# A nanobody against the helical face of ribosomal protein bL17

The surface covered by this nanobody is mostly helical, with short stretches of loop at its margins, and it mixes nonpolar side chains with charged ones. It belongs to bL17, a protein of the large subunit of the bacterial ribosome. The structures and outcomes reported here are a structural model's predictions, plausible but untested by experiment.

Target sequence: MRHNKKKITLGREKKPREAMFRNLAQSLILHGNIRTTQAKAKALRGVIEPLITIAKKADGLTARRQIQAVLYTDEAINKLVKEVGSKYKDRQGGYTRVIKLPPRKNDGALMARIELV

Starting nanobody sequence: QVQLVESGGGLVQAGGSLRLSCAASERTDGIYGMGWFRQAPGKEREFVAAIYRFFGLTDYADSVKGRFTISRDNNKNTISLQMNSLKPEDTAVYYCAAQDEISTLRSEDSVDHWGQGTQVTVSS

Structure prediction before any mutation:
Amino acid sequence: MRHNKKKITLGREKKPREAMFRNLAQSLILHGNIRTTQAKAKALRGVIEPLITIAKKADGLTARRQIQAVLYTDEAINKLVKEVGSKYKDRQGGYTRVIKLPPRKNDGALMARIELV
Amino acid sequence: QVQLVESGGGLVQAGGSLRLSCAASERTDGIYGMGWFRQAPGKEREFVAAIYRFFGLTDYADSVKGRFTISRDNNKNTISLQMNSLKPEDTAVYYCAAQDEISTLRSEDSVDHWGQGTQVTVSS
């Protein structure tokens, strides 16, 4: 008799998909907008908004370490610090906009475009 | 509705330490940032520290950087503020703050939920 292991869903990942959000954050910084699901766009705002705030302050080693926890190419890091941070210097949040898009044809997924304002 | 309850305030000598805690009344999966503001007598409420939901991102006011550490208990709706090397200038009412709309927590206008405040008094 085969032992029933716990359903594989009971061993689900304990951590969020940080690698995916890191890649989405890279793309958003480099390109200014991306298309994704509405759920991912909403969650990505929770990464990008604090990250831009941190980049604006240029507060040394701690800021660099935090930026590198999210962005992993010199191009994206430099754009965040030198261009994006400067652009929003006088703005207190609201650096992103989420625009709802038509559902995806294949599966009806709720889609959105997230963009830097 | 999220209710925030602070604890850990009190009287301490200059150079001493305190640890503040803030517990949220319900799960925080809709909360994207939590943090602390403070208000000294006769002054505007000012940002102290924030911790954000993803990647462990934190932010500190320049006046407290290197002395204060914000942290979150991953299995609870609780944040803490470890305050070291306290100065008389740190005397204030400390307010826990949370936002459920995504923005930076640097401005009090971005705060969706406030605690009642806890007094911290640093004597000379």

Residues are numbered sequentially along each chain, without an antibody numbering scheme. At the outset, the binder's CDR2 loop lies across target Phe21, Val47, Pro50, Ile54 and their neighbours, while CDR3 runs past target Arg45, Glu49, Thr53 and Gln92. Each step makes one or two substitutions in the reference, the most favorable design up to that point, and is judged against it.

## CDR2 and the flank of CDR3

The first step changes binder Gly56 to Pro in CDR2, where the glycine only grazes target Gln66. Predicted binding is greatly reduced, and the reference stays. The model cannot place the variant reliably. Since the glycine makes so little contact, the likely cause is proline's restriction of the loop backbone.

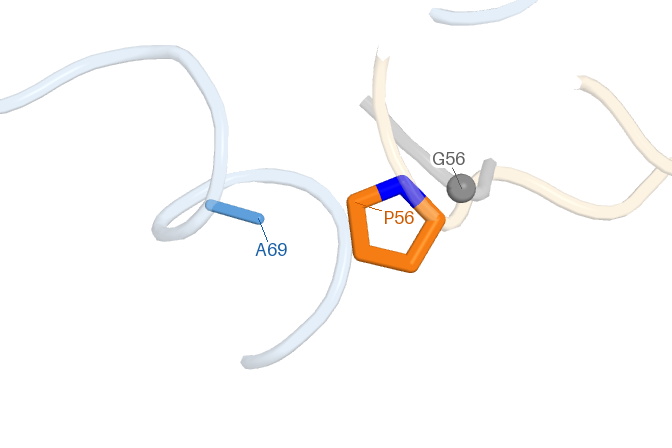
Binder Gly56 to Pro near target Ala69, with the old side chain gray, the new one orange and target residues blue, as in all the close-ups. Dashes in these pictures mark polar contacts in a single prediction; a bond that most other predictions lack is treated as absent in the text.

Binder Tyr52 to Pro replaces a CDR2 residue that rests against target Pro50. This substitution is predicted to be severely damaging and is dropped. No dependable bound arrangement emerges. Aromatic rings stack well on proline, so losing that pairing is a plausible cause, perhaps compounded by backbone strain.

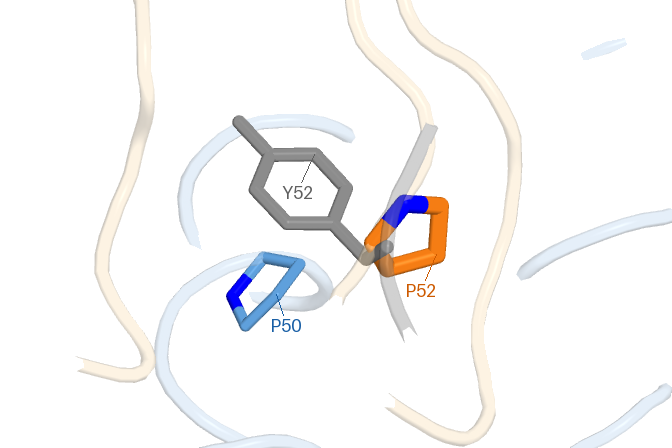
Binder Tyr52 to Pro beside target Pro50, with the variant overlaid on the earlier design's pose.

In CDR3, binder Arg106 to Lys alters a side chain that lies against target Lys57 despite their shared positive charge. Predicted binding is essentially unchanged, so arginine stays. The lysine makes less contact but remains near target Lys57, presumably preserving the repulsion. Elsewhere, binder Arg53 approaches the similarly charged target Arg17, and binder Thr104 leaves target Gln92.

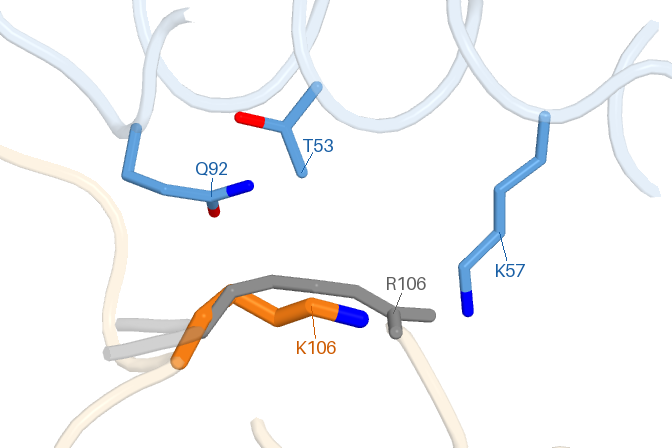
Binder Arg106 to Lys, with target Thr53, Lys57 and Gln92.

Binder Leu57 to Asn changes a CDR2 side chain nestled among target Leu51, Ile54 and Gln66. By the model, the variant is far less likely to bind, and it is discarded. Its position on the target is uncertain. Asparagine is close to leucine in size, but its polar amide is probably a poor partner for this largely nonpolar patch.

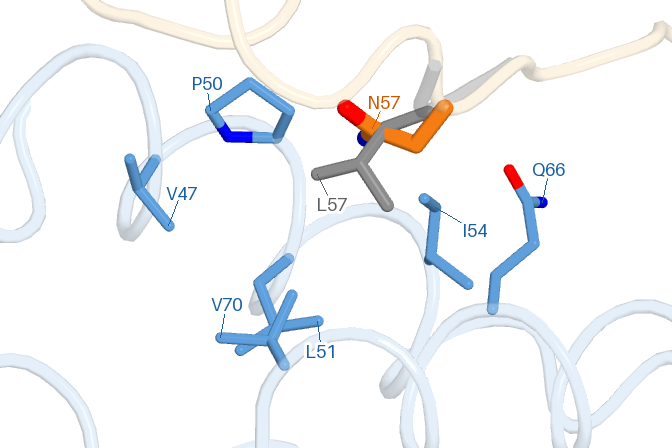
Binder Leu57 to Asn, overlaid on the earlier design's pose, among target Val47, Pro50, Leu51, Ile54, Gln66 and Val70.

The next step takes binder Ser107 to Asn, at a CDR3 position in faint contact with target Gln92. The substitution is predicted to be tolerated without benefit, and is not retained. Asparagine does meet Gln92 more fully, but added contact with a polar side chain at the margin appears to be worth little.

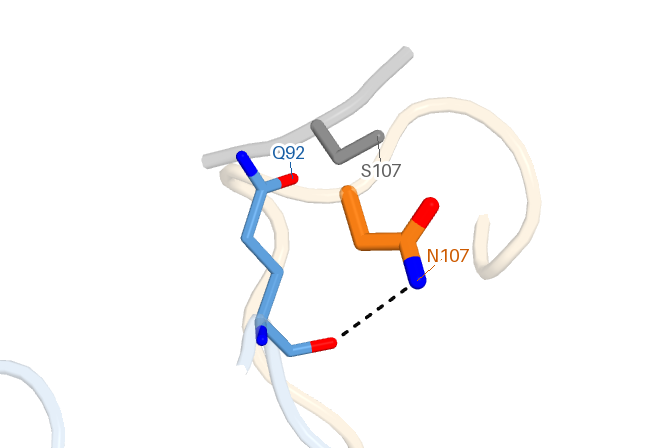
Binder Ser107 to Asn beside target Gln92.

## Around target Gly46, Pro50 and Gln66

Binder Phe54 to Ser and Ser103 to Gly are made together. The CDR2 phenylalanine covers target Gly46 and Val47, while the CDR3 serine skims target Glu49 and the loop from Gln92 to Gly94. Predicted binding falls sharply, and neither is kept. The model finds no convincing placement. Removing the large ring sacrifices more contact and is the likelier cause, although the pair cannot establish this.

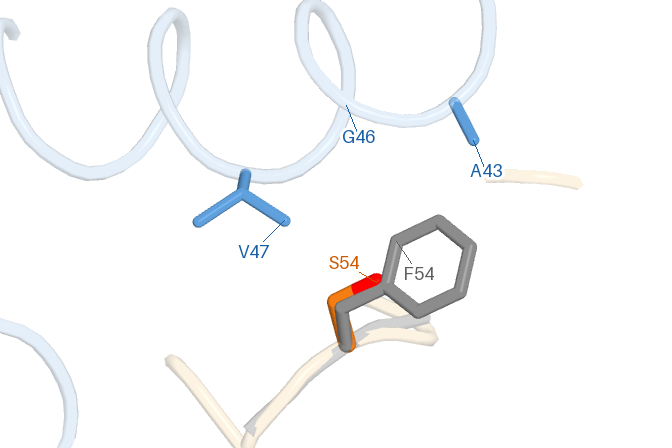
Binder Phe54 to Ser, with target Ala43, Gly46 and Val47.

Another step combines binder Tyr32 to Asn in CDR1 with Thr104 to Val in CDR3. The tyrosine brushes target Lys42 and Gly46; the threonine hydrogen-bonds to target Thr53 and touches both it and Gln92. Predicted binding is improved, and this variant becomes the reference. Asn32 only grazes Gly46, while Val104 gives up the hydrogen bond and sits against Thr53 and Gly93. Binder Phe54 shifts from target Gly46 to Phe21, and binder Arg106 eases away from target Lys57. Nonpolar contact may serve position 104 better than a hydroxyl does, but neither substitution can be credited alone.

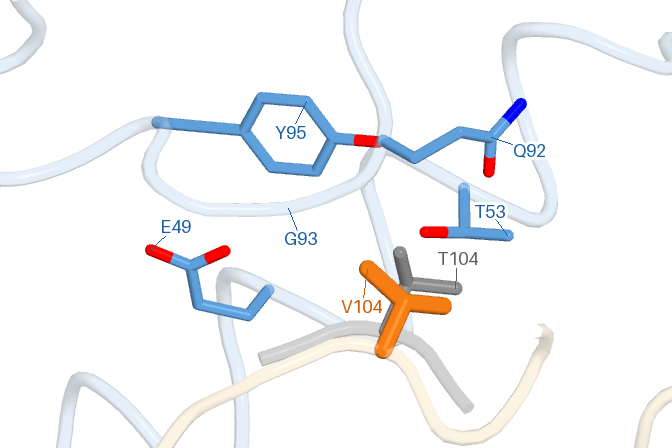
Binder Thr104 to Val, with target Glu49, Thr53, Gln92, Gly93 and Tyr95.

Binder Tyr52 to Ile is paired with Thr58 to Tyr. Tyr52 lies on target Pro50, and Thr58, also in CDR2, makes a backbone hydrogen bond to target Gln66. The combination is predicted to be highly damaging and is set aside. With no trustworthy complex to inspect, the cause is open: the ring at 52 is again missing, but the bulk added at 58 could also interfere.

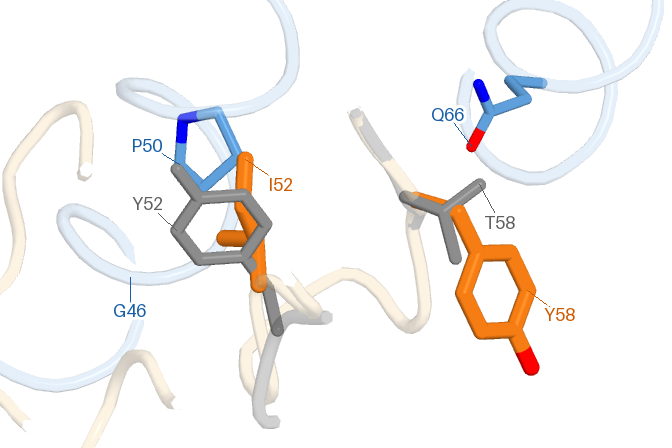
Binder Thr58 to Tyr and Tyr52 to Ile, overlaid on the earlier design's pose, with target Gly46, Pro50 and Gln66.

Binder Gly56 to Pro is now made in the reference carrying Asn32 and Val104, where the glycine still only brushes target Gln66. The variant is less likely to bind, by the model, so glycine remains. This time a complex is obtained: proline makes the same marginal contact, and binder Val104 loses touch with target Gly93. The penalty is milder than before, but again suggests that the loop needs glycine's backbone freedom.

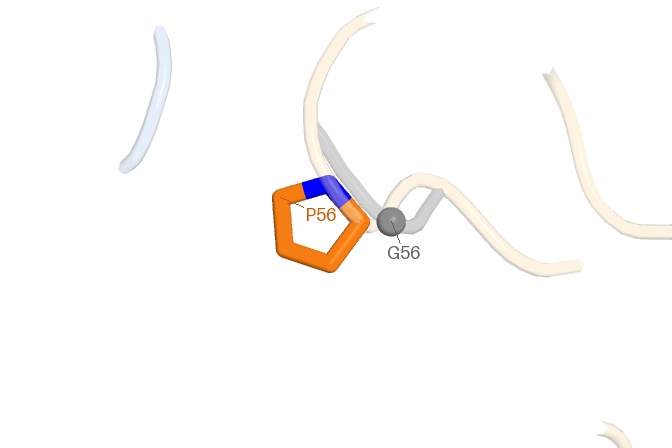
Binder Gly56 to Pro, with no target residue close enough to be drawn.

Binder Leu57 to Gln replaces the side chain now resting on target Ile54 and Gln66. Predicted binding drops steeply, and leucine is retained. The model again fails to settle on a placement. Glutamine's extra length does not overcome the problem seen with asparagine, which points to polarity as the shared difficulty.

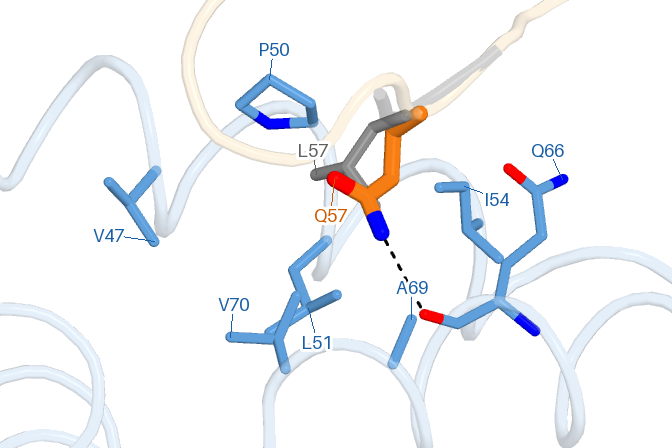
Binder Leu57 to Gln among target Val47, Pro50, Leu51, Ile54, Gln66, Ala69 and Val70.

## The surface around target Phe21 and Val47

Binder Asn32 to Gln accompanies Phe54 to Asp. The asparagine is at the fringe of target Gly46, and the phenylalanine contacts target Phe21 and Val47. Predicted binding is reduced, and the pair is not carried forward. Gln32 remains peripheral. Asp54 keeps Val47, loses Phe21 and forms a salt bridge with target Arg17, which binder Arg53 also approaches. That nearby positive charge may offset the bridge, though the loss cannot be assigned to either substitution.

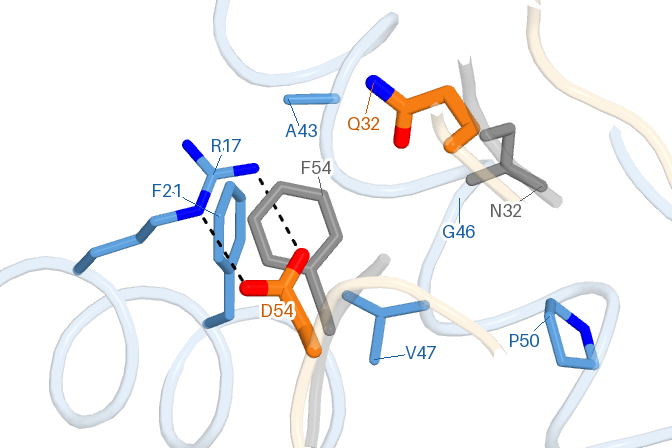
Binder Phe54 to Asp and Asn32 to Gln, with target Arg17, Phe21, Ala43, Gly46, Val47 and Pro50.

Binder Phe55 to Lys changes a CDR2 residue that spans target Glu18, Phe21, Arg22, Val47 and Val70. The model predicts this to be damaging, and the reference stands. Lysine forms a salt bridge with Glu18 and touches target Ala69, while binder Phe54 picks up contacts with Glu18 and Val70 and binder Val104 loses target Gly93. An ion pair apparently cannot replace the broad coverage of the ring.

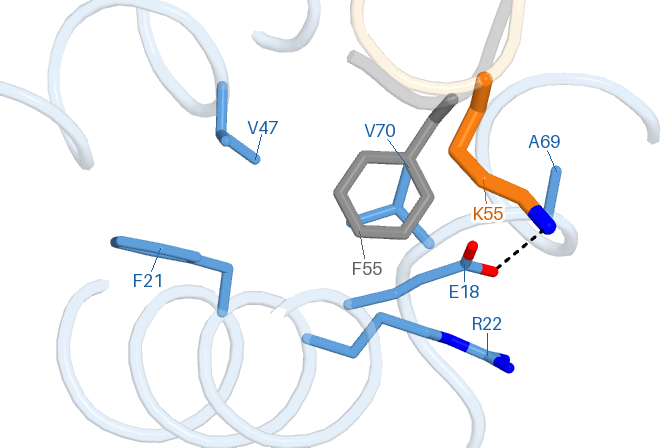
Binder Phe55 to Lys, with target Glu18, Phe21, Arg22, Val47, Ala69 and Val70.

Binder Phe54 to Asp is next combined with Thr58 to Ile, altering the residue against target Phe21 and Val47 and the one whose backbone bonds to target Gln66. The variant is about as likely to bind as the reference, by the model, and does not replace it. Asp54 again bridges to target Arg17, with binder Arg53 nearby, and keeps Val47. Ile58 preserves the backbone bond, while binder Val104 loses target Thr53. The salt bridge may partly compensate for the ring, but the contacts do not explain why this pair fares better than the one with Gln32.

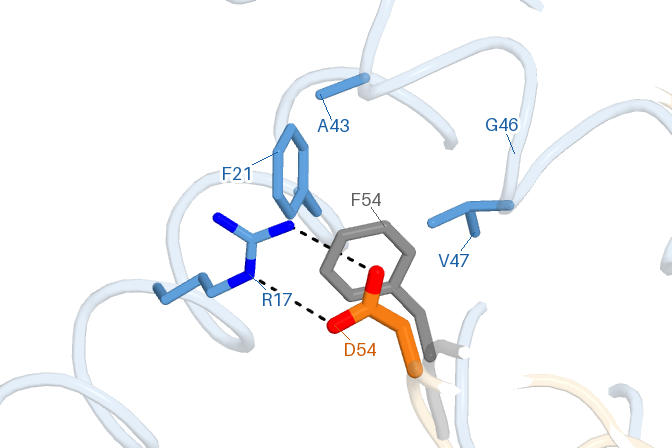
Binder Phe54 to Asp, with target Arg17, Phe21, Ala43, Gly46 and Val47.

Binder Phe55 to Lys is also paired with Thr58 to Met, replacing the ring that reaches from target Glu18 to Val70 and the threonine bonded to target Gln66. Predicted binding declines, so both are dropped. Lys55 and Phe54 adopt the contacts seen with the lysine alone, and Met58 keeps the backbone bond. The lysine is probably enough to explain the decline, with methionine offering no evident rescue.

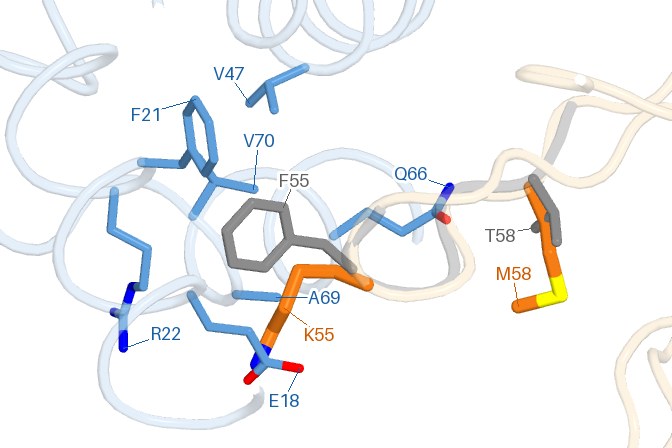
Binder Phe55 to Lys and Thr58 to Met, with target Glu18, Phe21, Arg22, Val47, Gln66, Ala69 and Val70.

Binder Phe54 to Leu and Phe55 to Leu replace the adjacent rings that share target Phe21 and Val47. The model rates this variant much less likely to bind, and both phenylalanines stay. No reliable complex results. Nonpolar character alone seems insufficient: leucines offer neither the flat area of the rings nor the salt bridges available to aspartate and lysine. Their separate effects are unknown.

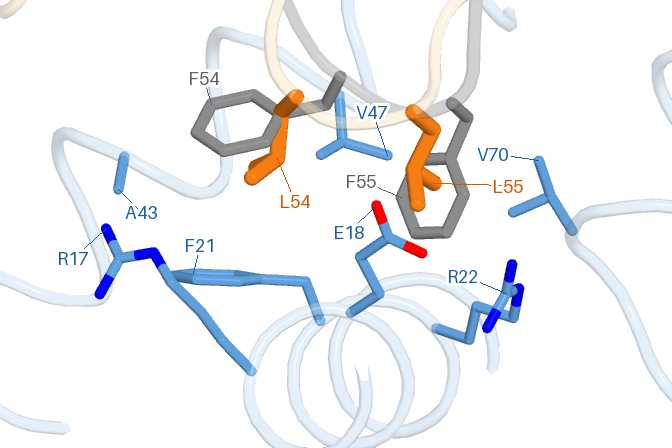
Binder Phe55 to Leu and Phe54 to Leu, with target Arg17, Glu18, Phe21, Arg22, Ala43, Val47 and Val70.

## The helix from target Lys42 to Pro50

In CDR3, binder Ile102 to Pro replaces a side chain lying against target Arg45 and Gly46. The substitution is predicted to be advantageous and enters the reference. Proline keeps Arg45 and exchanges Gly46 for target Lys42. Its ring may fit against the aliphatic stems of these long side chains while holding the loop in a suitable shape.

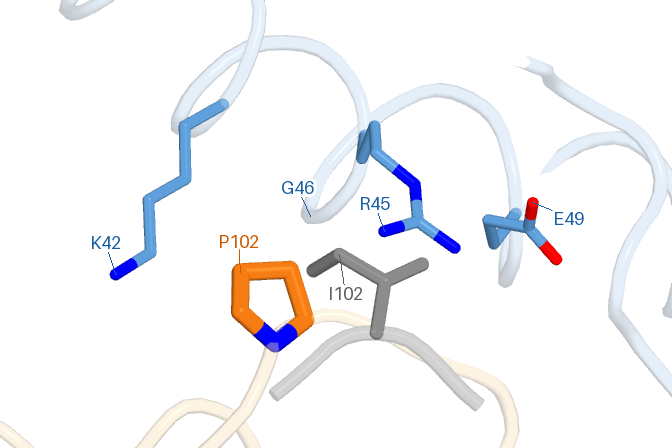
Binder Ile102 to Pro, with target Lys42, Arg45, Gly46 and Glu49.

Binder Tyr52 to Leu changes the partner of target Pro50, this time without a second substitution. Predicted binding is severely reduced, and tyrosine is kept. The variant has no well-defined position on the target. Leucine lacks proline's backbone constraint, so this result, together with the proline and isoleucine variants, suggests that the tyrosine side chain itself is needed.

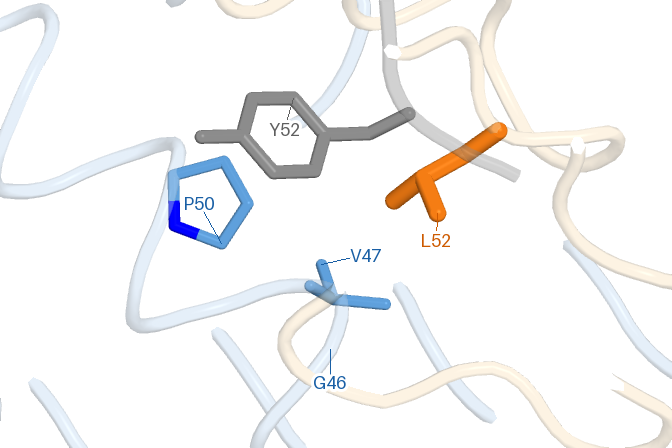
Binder Tyr52 to Leu, with target Gly46, Val47 and Pro50.

Binder Ser103 to Gly is made alone, removing a side chain that now skims target Glu49 and Pro50. By the model, the variant is more likely to bind, and it becomes the reference. Glycine makes only light contact with those residues and target Arg45, which does little to explain the gain; flexibility beside Pro102 may help the loop settle. The result also suggests that Phe54 to Ser caused the earlier paired loss, although the background has since changed.

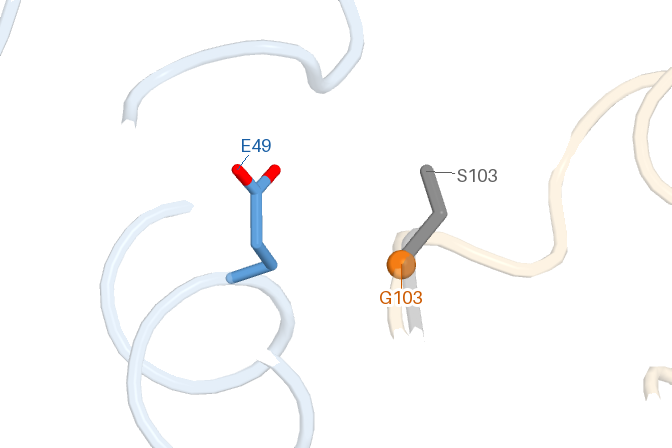
Binder Ser103 to Gly beside target Glu49.

## What the bL17 surface asks of a binder

The best design overall carries Tyr32 to Asn, Ile102 to Pro, Ser103 to Gly and Thr104 to Val. Its predicted binding is far better than that of the starting nanobody, and its interface is modelled with confidence.

Final nanobody sequence: QVQLVESGGGLVQAGGSLRLSCAASERTDGINGMGWFRQAPGKEREFVAAIYRFFGLTDYADSVKGRFTISRDNNKNTISLQMNSLKPEDTAVYYCAAQDEPGVLRSEDSVDHWGQGTQVTVSS

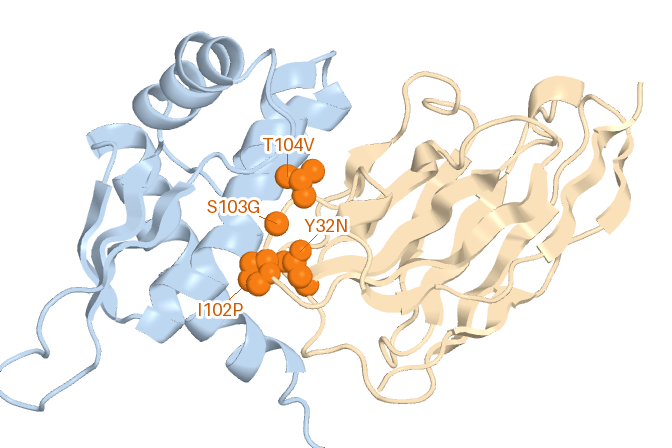
The whole final complex, with the target pale blue, the binder pale orange and the side chains that differ from the start as orange spheres.

The predictions favor an aromatic and nonpolar core in CDR2: binder Tyr52 on target Pro50, Phe55 across target Phe21, Val47 and Val70, and Leu57 against target Leu51, Ile54 and Gln66. Phenylalanine is also the best-supported choice at binder position 54, although aspartate facing target Arg17 is tolerated in one combination. Binder position 58 bonds to target Gln66 through its backbone and appears more permissive.

In CDR3, the model favors compact residues: proline at 102 against target Lys42 and Arg45, glycine at 103, and valine at 104 against target Glu49, Thr53 and Gly93, the last tested only together with Asn32. Salt bridges surround this core in the final complex, joining binder Glu101 to target Lys42, binder Asp62 to target Lys57 and binder Lys65 to target Asp59, though none is tested directly.

On the binder, the predictions argue against replacing the ring at 52, introducing a polar amide at 57, placing proline at 56, trading the ring at 55 for lysine, or reducing both phenylalanines to leucine.